Variants of a minibinder against a bacterial ABM domain-containing protein

The target was a bacterial ABM domain-containing protein, with this sequence: MATHALWQADVADFDAWLKVFREDRAMRKAAGIRDLHIWRDPDRADHAVALFEITNLASAQAFFDSEELAMHHERGGIAHITVKLLTPV

The starting minibinder had this sequence: SDPNEWSDQELKDIAGFALDAYFPELSDEEKARYMDEFVRFHAEFRKGNGPNPLAALAPFLEIVRRR

Predicted structure:
């Protein structure tokens, strides 16, 4: 059972991406995705990493796969997204 | 924040997310009015349907669509 997700992506404009990412926070919360940490790679200014807590796996997965999010990602200039679901040991 | 408590701004952000996806033709002014309307819609919706606004989106978007 996953309890966290490690998310990363290449972002064309970090500040523009971060604005969109913050606008989507309430929708993520509704889907059972709670923001824990957001990082910028100090050596790759065009790369973002996020750690989420997953409180509802089914709705979180549906949100990550949604067309609605994909449209917002396009607006934010985001590419090469990876999400790794993590379970406790 | 409390996962069962939703601020007006959180509700507006949720409505804005959905309106951007389904009604991209709305002006900024129209979108802002619908976002305020969703706050009031959710306040009534939760009385019989629980606090999570995700469940309120589908009926709300149908109201917007029919206008």
């Amino acid at each position: 059972m996953a309890t966290h997700a490690l998310w990363q992506a290449d972002v064309a404009d970090f500040d523009a991406w971060l604005k969109v990412f913050r606008e989507d926070r309430a929708m993520r919360k509704a889907a059972g995705i709670r923001d824990l940490h957001i990082w910028r790679d100090p050596d790759r200014a065009d790369h973002a990493v996020a750690l989420f807590e997953i409180t509802n796996l089914a709705s979180a997965q549906a949100f990550f796969d949604s067309e609605e999010l994909a449209m917002h990602h396009e607006r934010g200039g985001i590419a090469h997204i990876t999400v790794k679901l993590l379970t406790p040991v | 924040s409390d996962p069962n408590e939703w601020s007006d701004q959180e509700l507006k952000d949720i409505a804005g997310f959905a309106l951007d996806a389904y009604f991209p033709e709305l002006s900024d002014e129209e979108k802002a009015r619908y976002m305020d309307e969703f706050v009031r819609f959710h306040a009534e919706f939760r009385k019989g349907n629980g606090p999570n606004p995700l469940a309120a989106l589908a009926p709300f978007l149908e109201i917007v669509r029919r206008r």

All structures and binding outcomes described here were predicted by a computer model, and none was measured.

The first step changed W to F at position 6 of the binder, and predicted affinity increased greatly. In the loop before the first helix, the tryptophan had rested against the target's K29 and A30, and the phenylalanine did the same. Elsewhere, binder D20 exchanged its salt bridge to target R75 for a backbone hydrogen bond, and binder N52 lost its hydrogen bond to the backbone of target A30. The smaller ring may have fitted this nonpolar patch more comfortably, although the contacts did not explain so large a gain. The variant became the current lead.

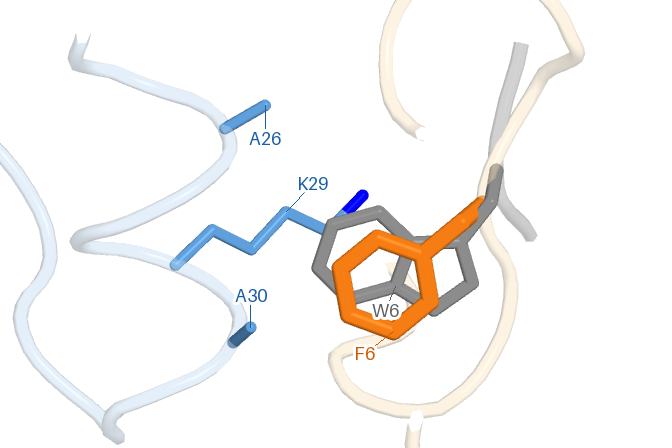
W to F at position 6, with the old side chain in gray, the new one in orange, and target residues A26, K29 and A30 in blue. Only one of the repeated predictions is pictured each time, with dashes for its possible hydrogen bonds; a bond that most other predictions lack is treated as absent in the text.

Changing G to R at position 16 was predicted to improve binding by a wide margin. The glycine, in the binder's first helix, had made no lasting contact with the target, and the arginine only grazed target E23. Glycine is flexible and tends to destabilize helices, so replacing it may have steadied the helix that carried much of the interface. A positive charge near the acidic E23 could also have helped. R16 joined F6 in the current lead.

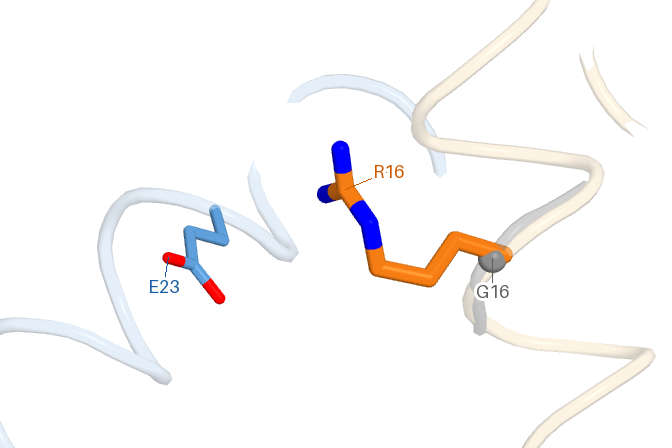
G to R at position 16, shown with target residue E23.

With I to V at position 14, the design came out ahead in the prediction. Valine is one carbon shorter than isoleucine, yet it kept the same packing from the first helix onto target A26 and M27. Binder N52 regained its hydrogen bond to the backbone of target A30, and both N52 and its neighbor P53 settled against that alanine, while binder L54 lost contact with target M27, A30 and A31. The smaller side chain perhaps allowed this second part of the binder to sit differently on the target. V14 was carried forward.

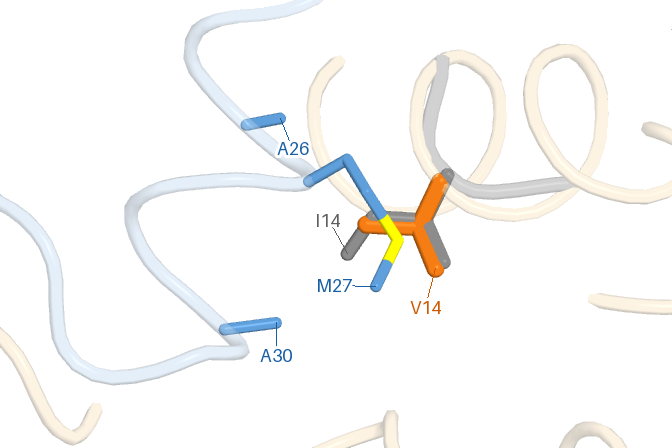
I to V at position 14, shown with target residues A26, M27 and A30.

The next step, E to V at position 10, sharply reduced predicted binding. From the first helix, the glutamate had lain against target A26 and K29 and formed a salt bridge with the lysine. With valine, the binder could not be placed reliably on the target, so there were no new contacts to interpret. A short, uncharged side chain cannot form that salt bridge, which was a likely part of the cost. The current lead kept E10.

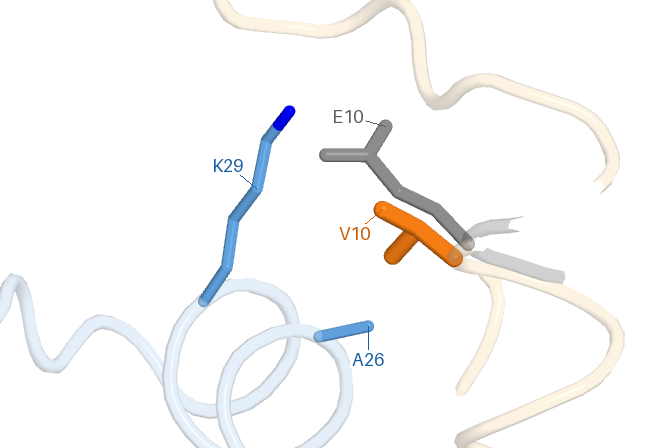
E to V at position 10, with the variant overlaid on the earlier design's pose beside target residues A26 and K29.

A variant with F to H at position 17 was expected to be a much weaker binder. The phenylalanine had reached from the first helix into a site lined by target D24, M27, F63, E68, L69 and H72, with a backbone hydrogen bond to H72. Histidine kept the packing on M27 and made a hydrogen bond to D24, but gave up the rest. Binder D2, D20 and A21 also lost contacts, while P3 and L54 gained some. The smaller, more polar ring apparently could not replace phenylalanine among the site's nonpolar side chains, and the mutation was dropped.

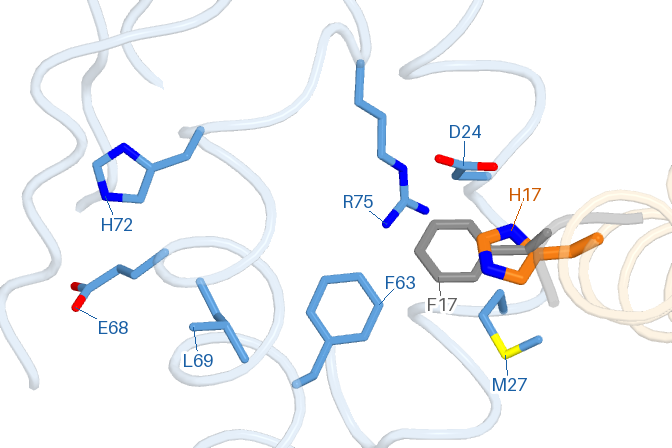
F to H at position 17, shown with target residues D24, M27, F63, E68, L69, H72 and R75.

Predicted binding was essentially unchanged by E to V at position 5. Both residues made a backbone hydrogen bond from the binder's opening loop to target K29. A contact made by the main chain can survive a change of side chain, which probably explained why the substitution that had been so costly at position 10 was tolerated here. The current lead stayed as it was.

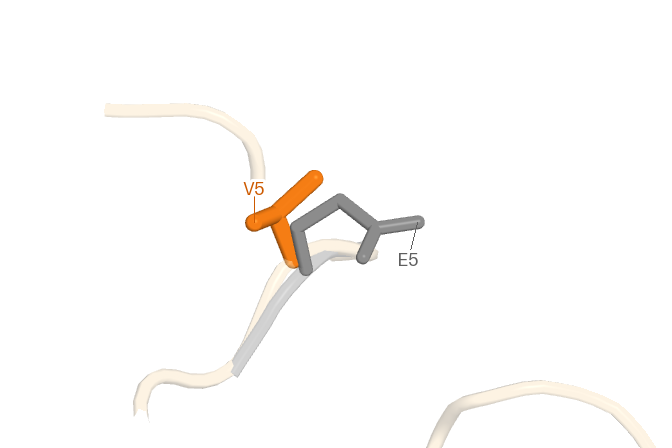
E to V at position 5, with no target residue near enough to be drawn.

Exchanging R for K at position 16 left predicted affinity about where it had been. Like arginine, lysine only brushed target E23, and binder F17 lost its backbone hydrogen bond to target H72 at no evident cost. Both side chains are positive and both suit a helix better than glycine does. The earlier gain therefore seemed not to require arginine itself, though this step could not separate charge from helix stability. R16 was retained.

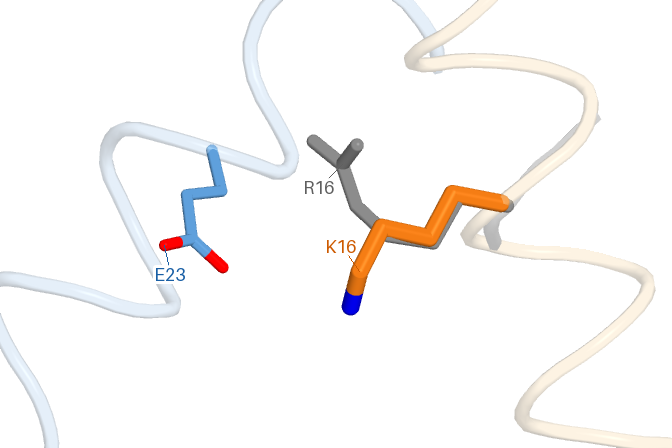
R to K at position 16, shown with target residue E23.

The mutation A to K at position 21 was predicted to impair binding severely. Near the end of the first helix, the alanine had sat against target E68 and made a backbone hydrogen bond to target R75. Lysine did neither and made only a glancing contact with target S66. Binder F17 also came away from target E68 and L69, and binder D2 lost its bond to target K29. A lysine near a glutamate might look attractive, but there seemed to be too little room for it. The variant was set aside.

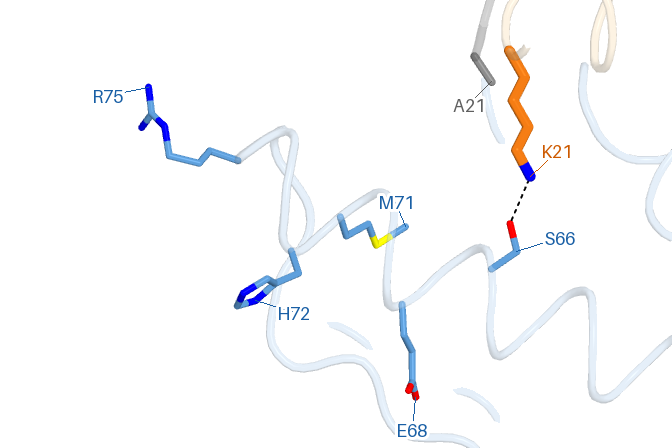
A to K at position 21, shown with target residues S66, E68, M71, H72 and R75.

After F to R at position 17, the design came out far behind in the prediction. The phenylalanine had been seated among target M27, F63, L69 and their neighbors, whereas the arginine variant had no dependable binding arrangement. Although the site included the acidic D24 and E68, burying a charged group among its nonpolar residues would probably be expensive. Together with the histidine result, this suggested that the site needed a hydrophobic occupant. F17 stayed.

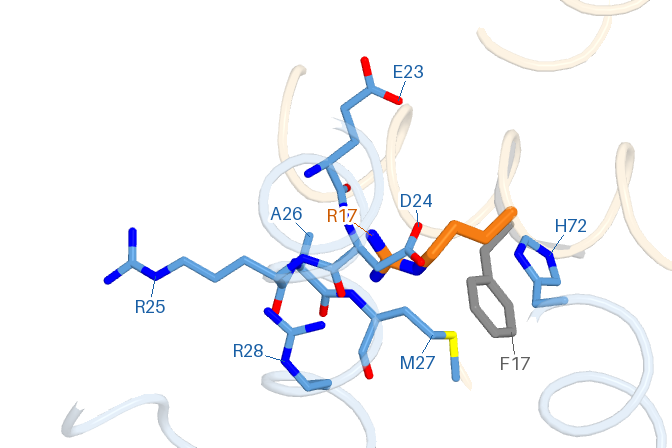
F to R at position 17, with the variant overlaid on the earlier design's pose among target residues E23, D24, R25, A26, M27, R28 and H72.

Predicted affinity decreased steeply with E to R at position 10. The mutation put a positive charge where the glutamate had paired with target K29, and the position of the binder on the target became uncertain. Repulsion from the lysine may have contributed. Since uncharged valine had also fared badly, however, the simpler inference was that both variants suffered from losing the glutamate's salt bridge and packing. The mutation was not kept.

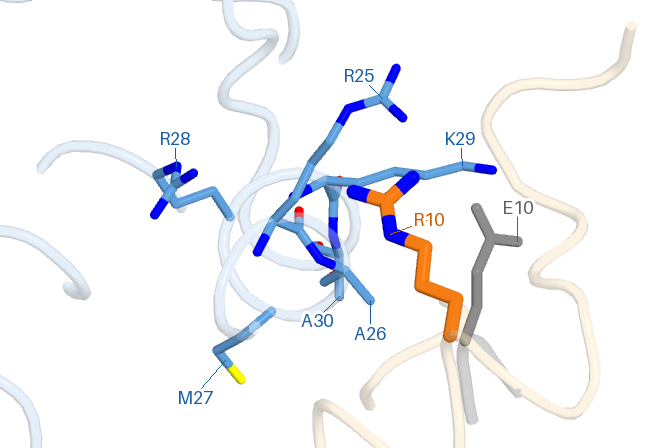
E to R at position 10, with the variant overlaid on the earlier design's pose beside target residues R25, A26, M27, R28, K29 and A30.

The step from S to Q at position 1 made no appreciable difference to predicted binding. At the very tip of the chain, serine and glutamine alike made only marginal contact with target K29. Terminal residues are often mobile and surrounded by water, so one polar side chain presumably served as well as another. The current lead kept its serine.

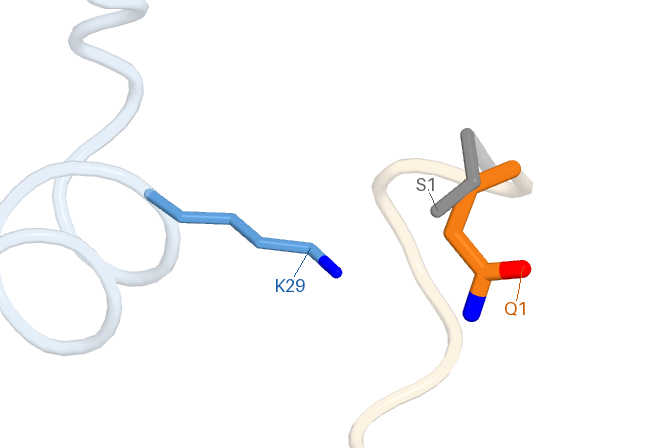
S to Q at position 1, shown with target residue K29.

With F to D at position 6, predicted binding was greatly reduced. The phenylalanine had covered target K29 and A30, but aspartate found no stable contact, despite having a charge opposite to the lysine's. Binder D2 and E5 lost their backbone hydrogen bonds to K29, and binder N52 lost its bond to A30. New contacts from binder R16 and L54 did not compensate. Both aromatic residues tried here had packed on the target, so a nonpolar ring probably helped hold the whole opening loop in place. F6 remained in the current lead.

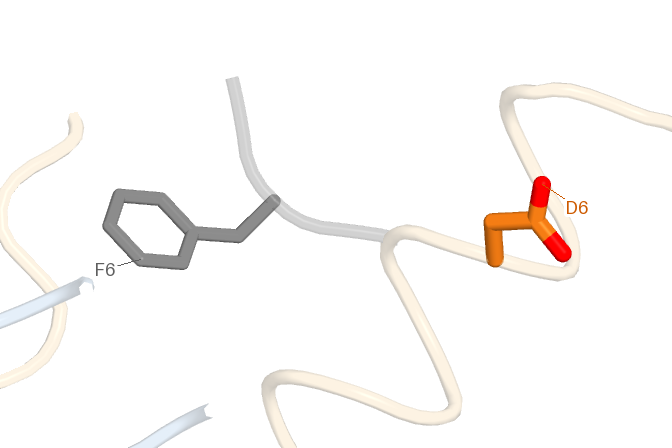
F to D at position 6, with the old binder overlaid on the new pose and no target residue near enough to be drawn.

A variant carrying E to D at position 5 came out about level in the prediction. The shorter acid preserved the backbone hydrogen bond to target K29. Glutamate, valine and aspartate had thus all behaved alike, strengthening the inference that this loop position contributed through its main chain. The mutation was not adopted.

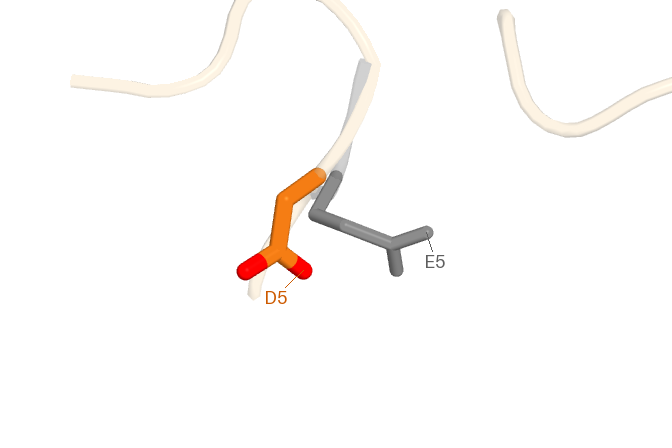
E to D at position 5, with no target residue within drawing range.

Changing H to F at position 42 had little effect on predicted affinity. This position lay in the binder's second helix, and neither residue engaged the target consistently. Binder E10 no longer packed against target K29, though their salt bridge persisted. Extra hydrophobic surface apparently offered nothing where it did not meet the target, and H42 was left in place.

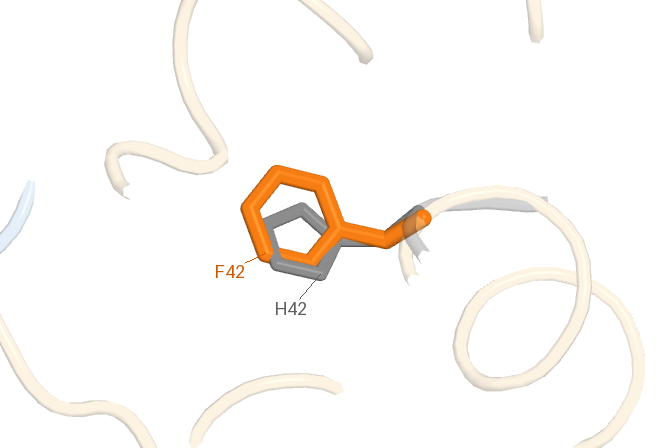
H to F at position 42, with no target residue close enough to appear.

The mutation A to W at position 21 gave what was expected to be a far weaker binder. Tryptophan spread over target E67, E68 and M71, a broader surface than alanine had touched, and binder P3 gained a contact with target T55. However, the alanine's backbone hydrogen bond to target R75 was gone, and binder F17 lost both its packing on target E68 and L69 and its bond to H72. Lysine had disturbed F17 in much the same way, which pointed to bulk as the shared problem. The current lead kept A21.

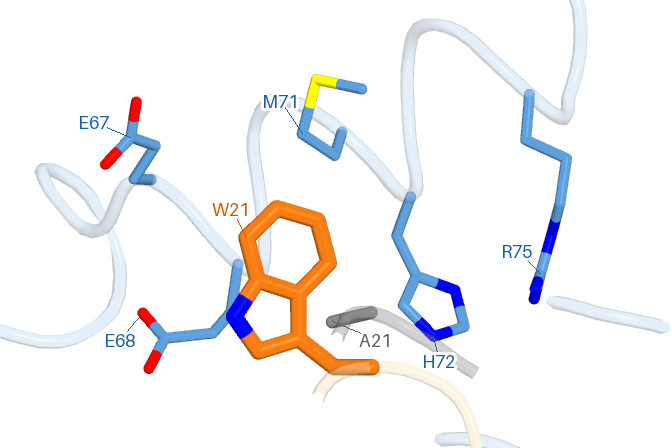
A to W at position 21, shown with target residues E67, E68, M71, H72 and R75.

Predicted affinity decreased with D to Q at position 2. Both residues made the same backbone hydrogen bond from the opening loop to target K29, so the contacts did not account for the loss. The aspartate's negative charge may have been useful near that lysine, or its side chain may have helped shape the loop. D2 was retained.

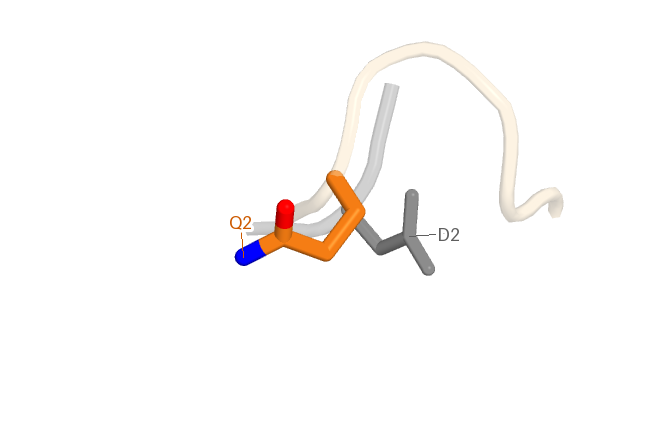
D to Q at position 2, with no target residue near enough to be shown.

The change from D to L at position 13 was predicted to impair binding heavily. The aspartate, in the first helix, had only skimmed target E23 and A26, yet no trustworthy placement emerged for the leucine variant. Such light contacts did not explain the result. A small or polar side chain may have been needed at this edge of the interface, but one substitution could not establish why. The variant was discarded.

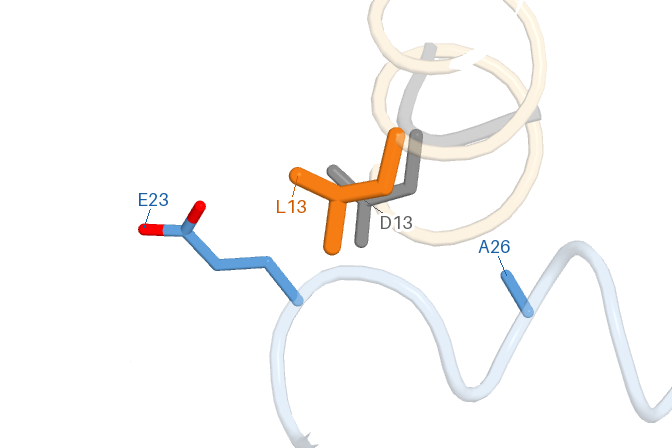
D to L at position 13, with the variant overlaid on the earlier design's pose beside target residues E23 and A26.

With Y to K at position 22, predicted binding stayed about the same. At the end of the first helix, the tyrosine had leaned on target E68 and formed a hydrogen bond to it. Lysine kept the packing and made a salt bridge to neighboring target E67 in place of the hydrogen bond. One polar interaction with this acidic patch seemed to substitute for another, and the current lead was unchanged.

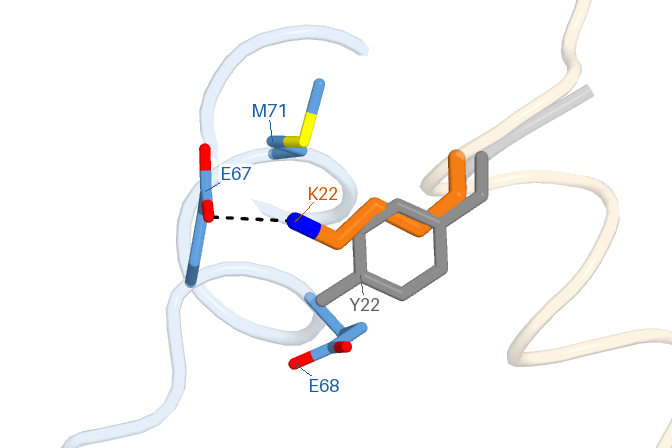
Y to K at position 22, shown with target residues E67, E68 and M71.

The best design overall combined W to F at position 6, I to V at position 14 and G to R at position 16. It was expected to be a much stronger binder than the starting design, and its interface was modelled with confidence.

Its sequence was: SDPNEFSDQELKDVARFALDAYFPELSDEEKARYMDEFVRFHAEFRKGNGPNPLAALAPFLEIVRRR

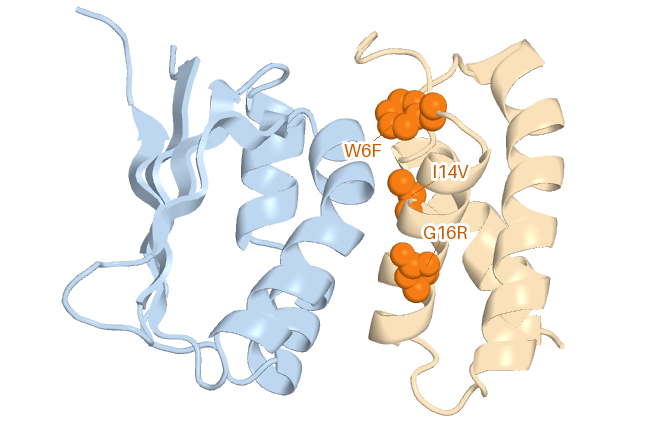
The whole final complex, with the target in pale blue, the binder in pale orange, and the side chains that differ from the start as orange spheres.

Against this target, the predictions favored a binder anchored by its first helix and the loop before it. Position 17 called for a hydrophobic ring, with phenylalanine seated among target M27, F63 and L69. Around target A26, M27, K29 and A30, the preferred binder residues were phenylalanine over tryptophan at position 6, valine over isoleucine at position 14, and a glutamate at position 10 to pair with K29. Position 21 favored a small alanine, position 16 did well with arginine or lysine, and aspartate was preferred to the one alternative tried at each of positions 2 and 13. Positions 1, 5, 22 and 42 tolerated the changes made there. The predictions argued against polar or charged replacements for the rings at positions 6 and 17, removal of the acids at positions 2, 10 and 13, glycine at position 16, and bulk at position 21, even when the larger residue touched more of the target.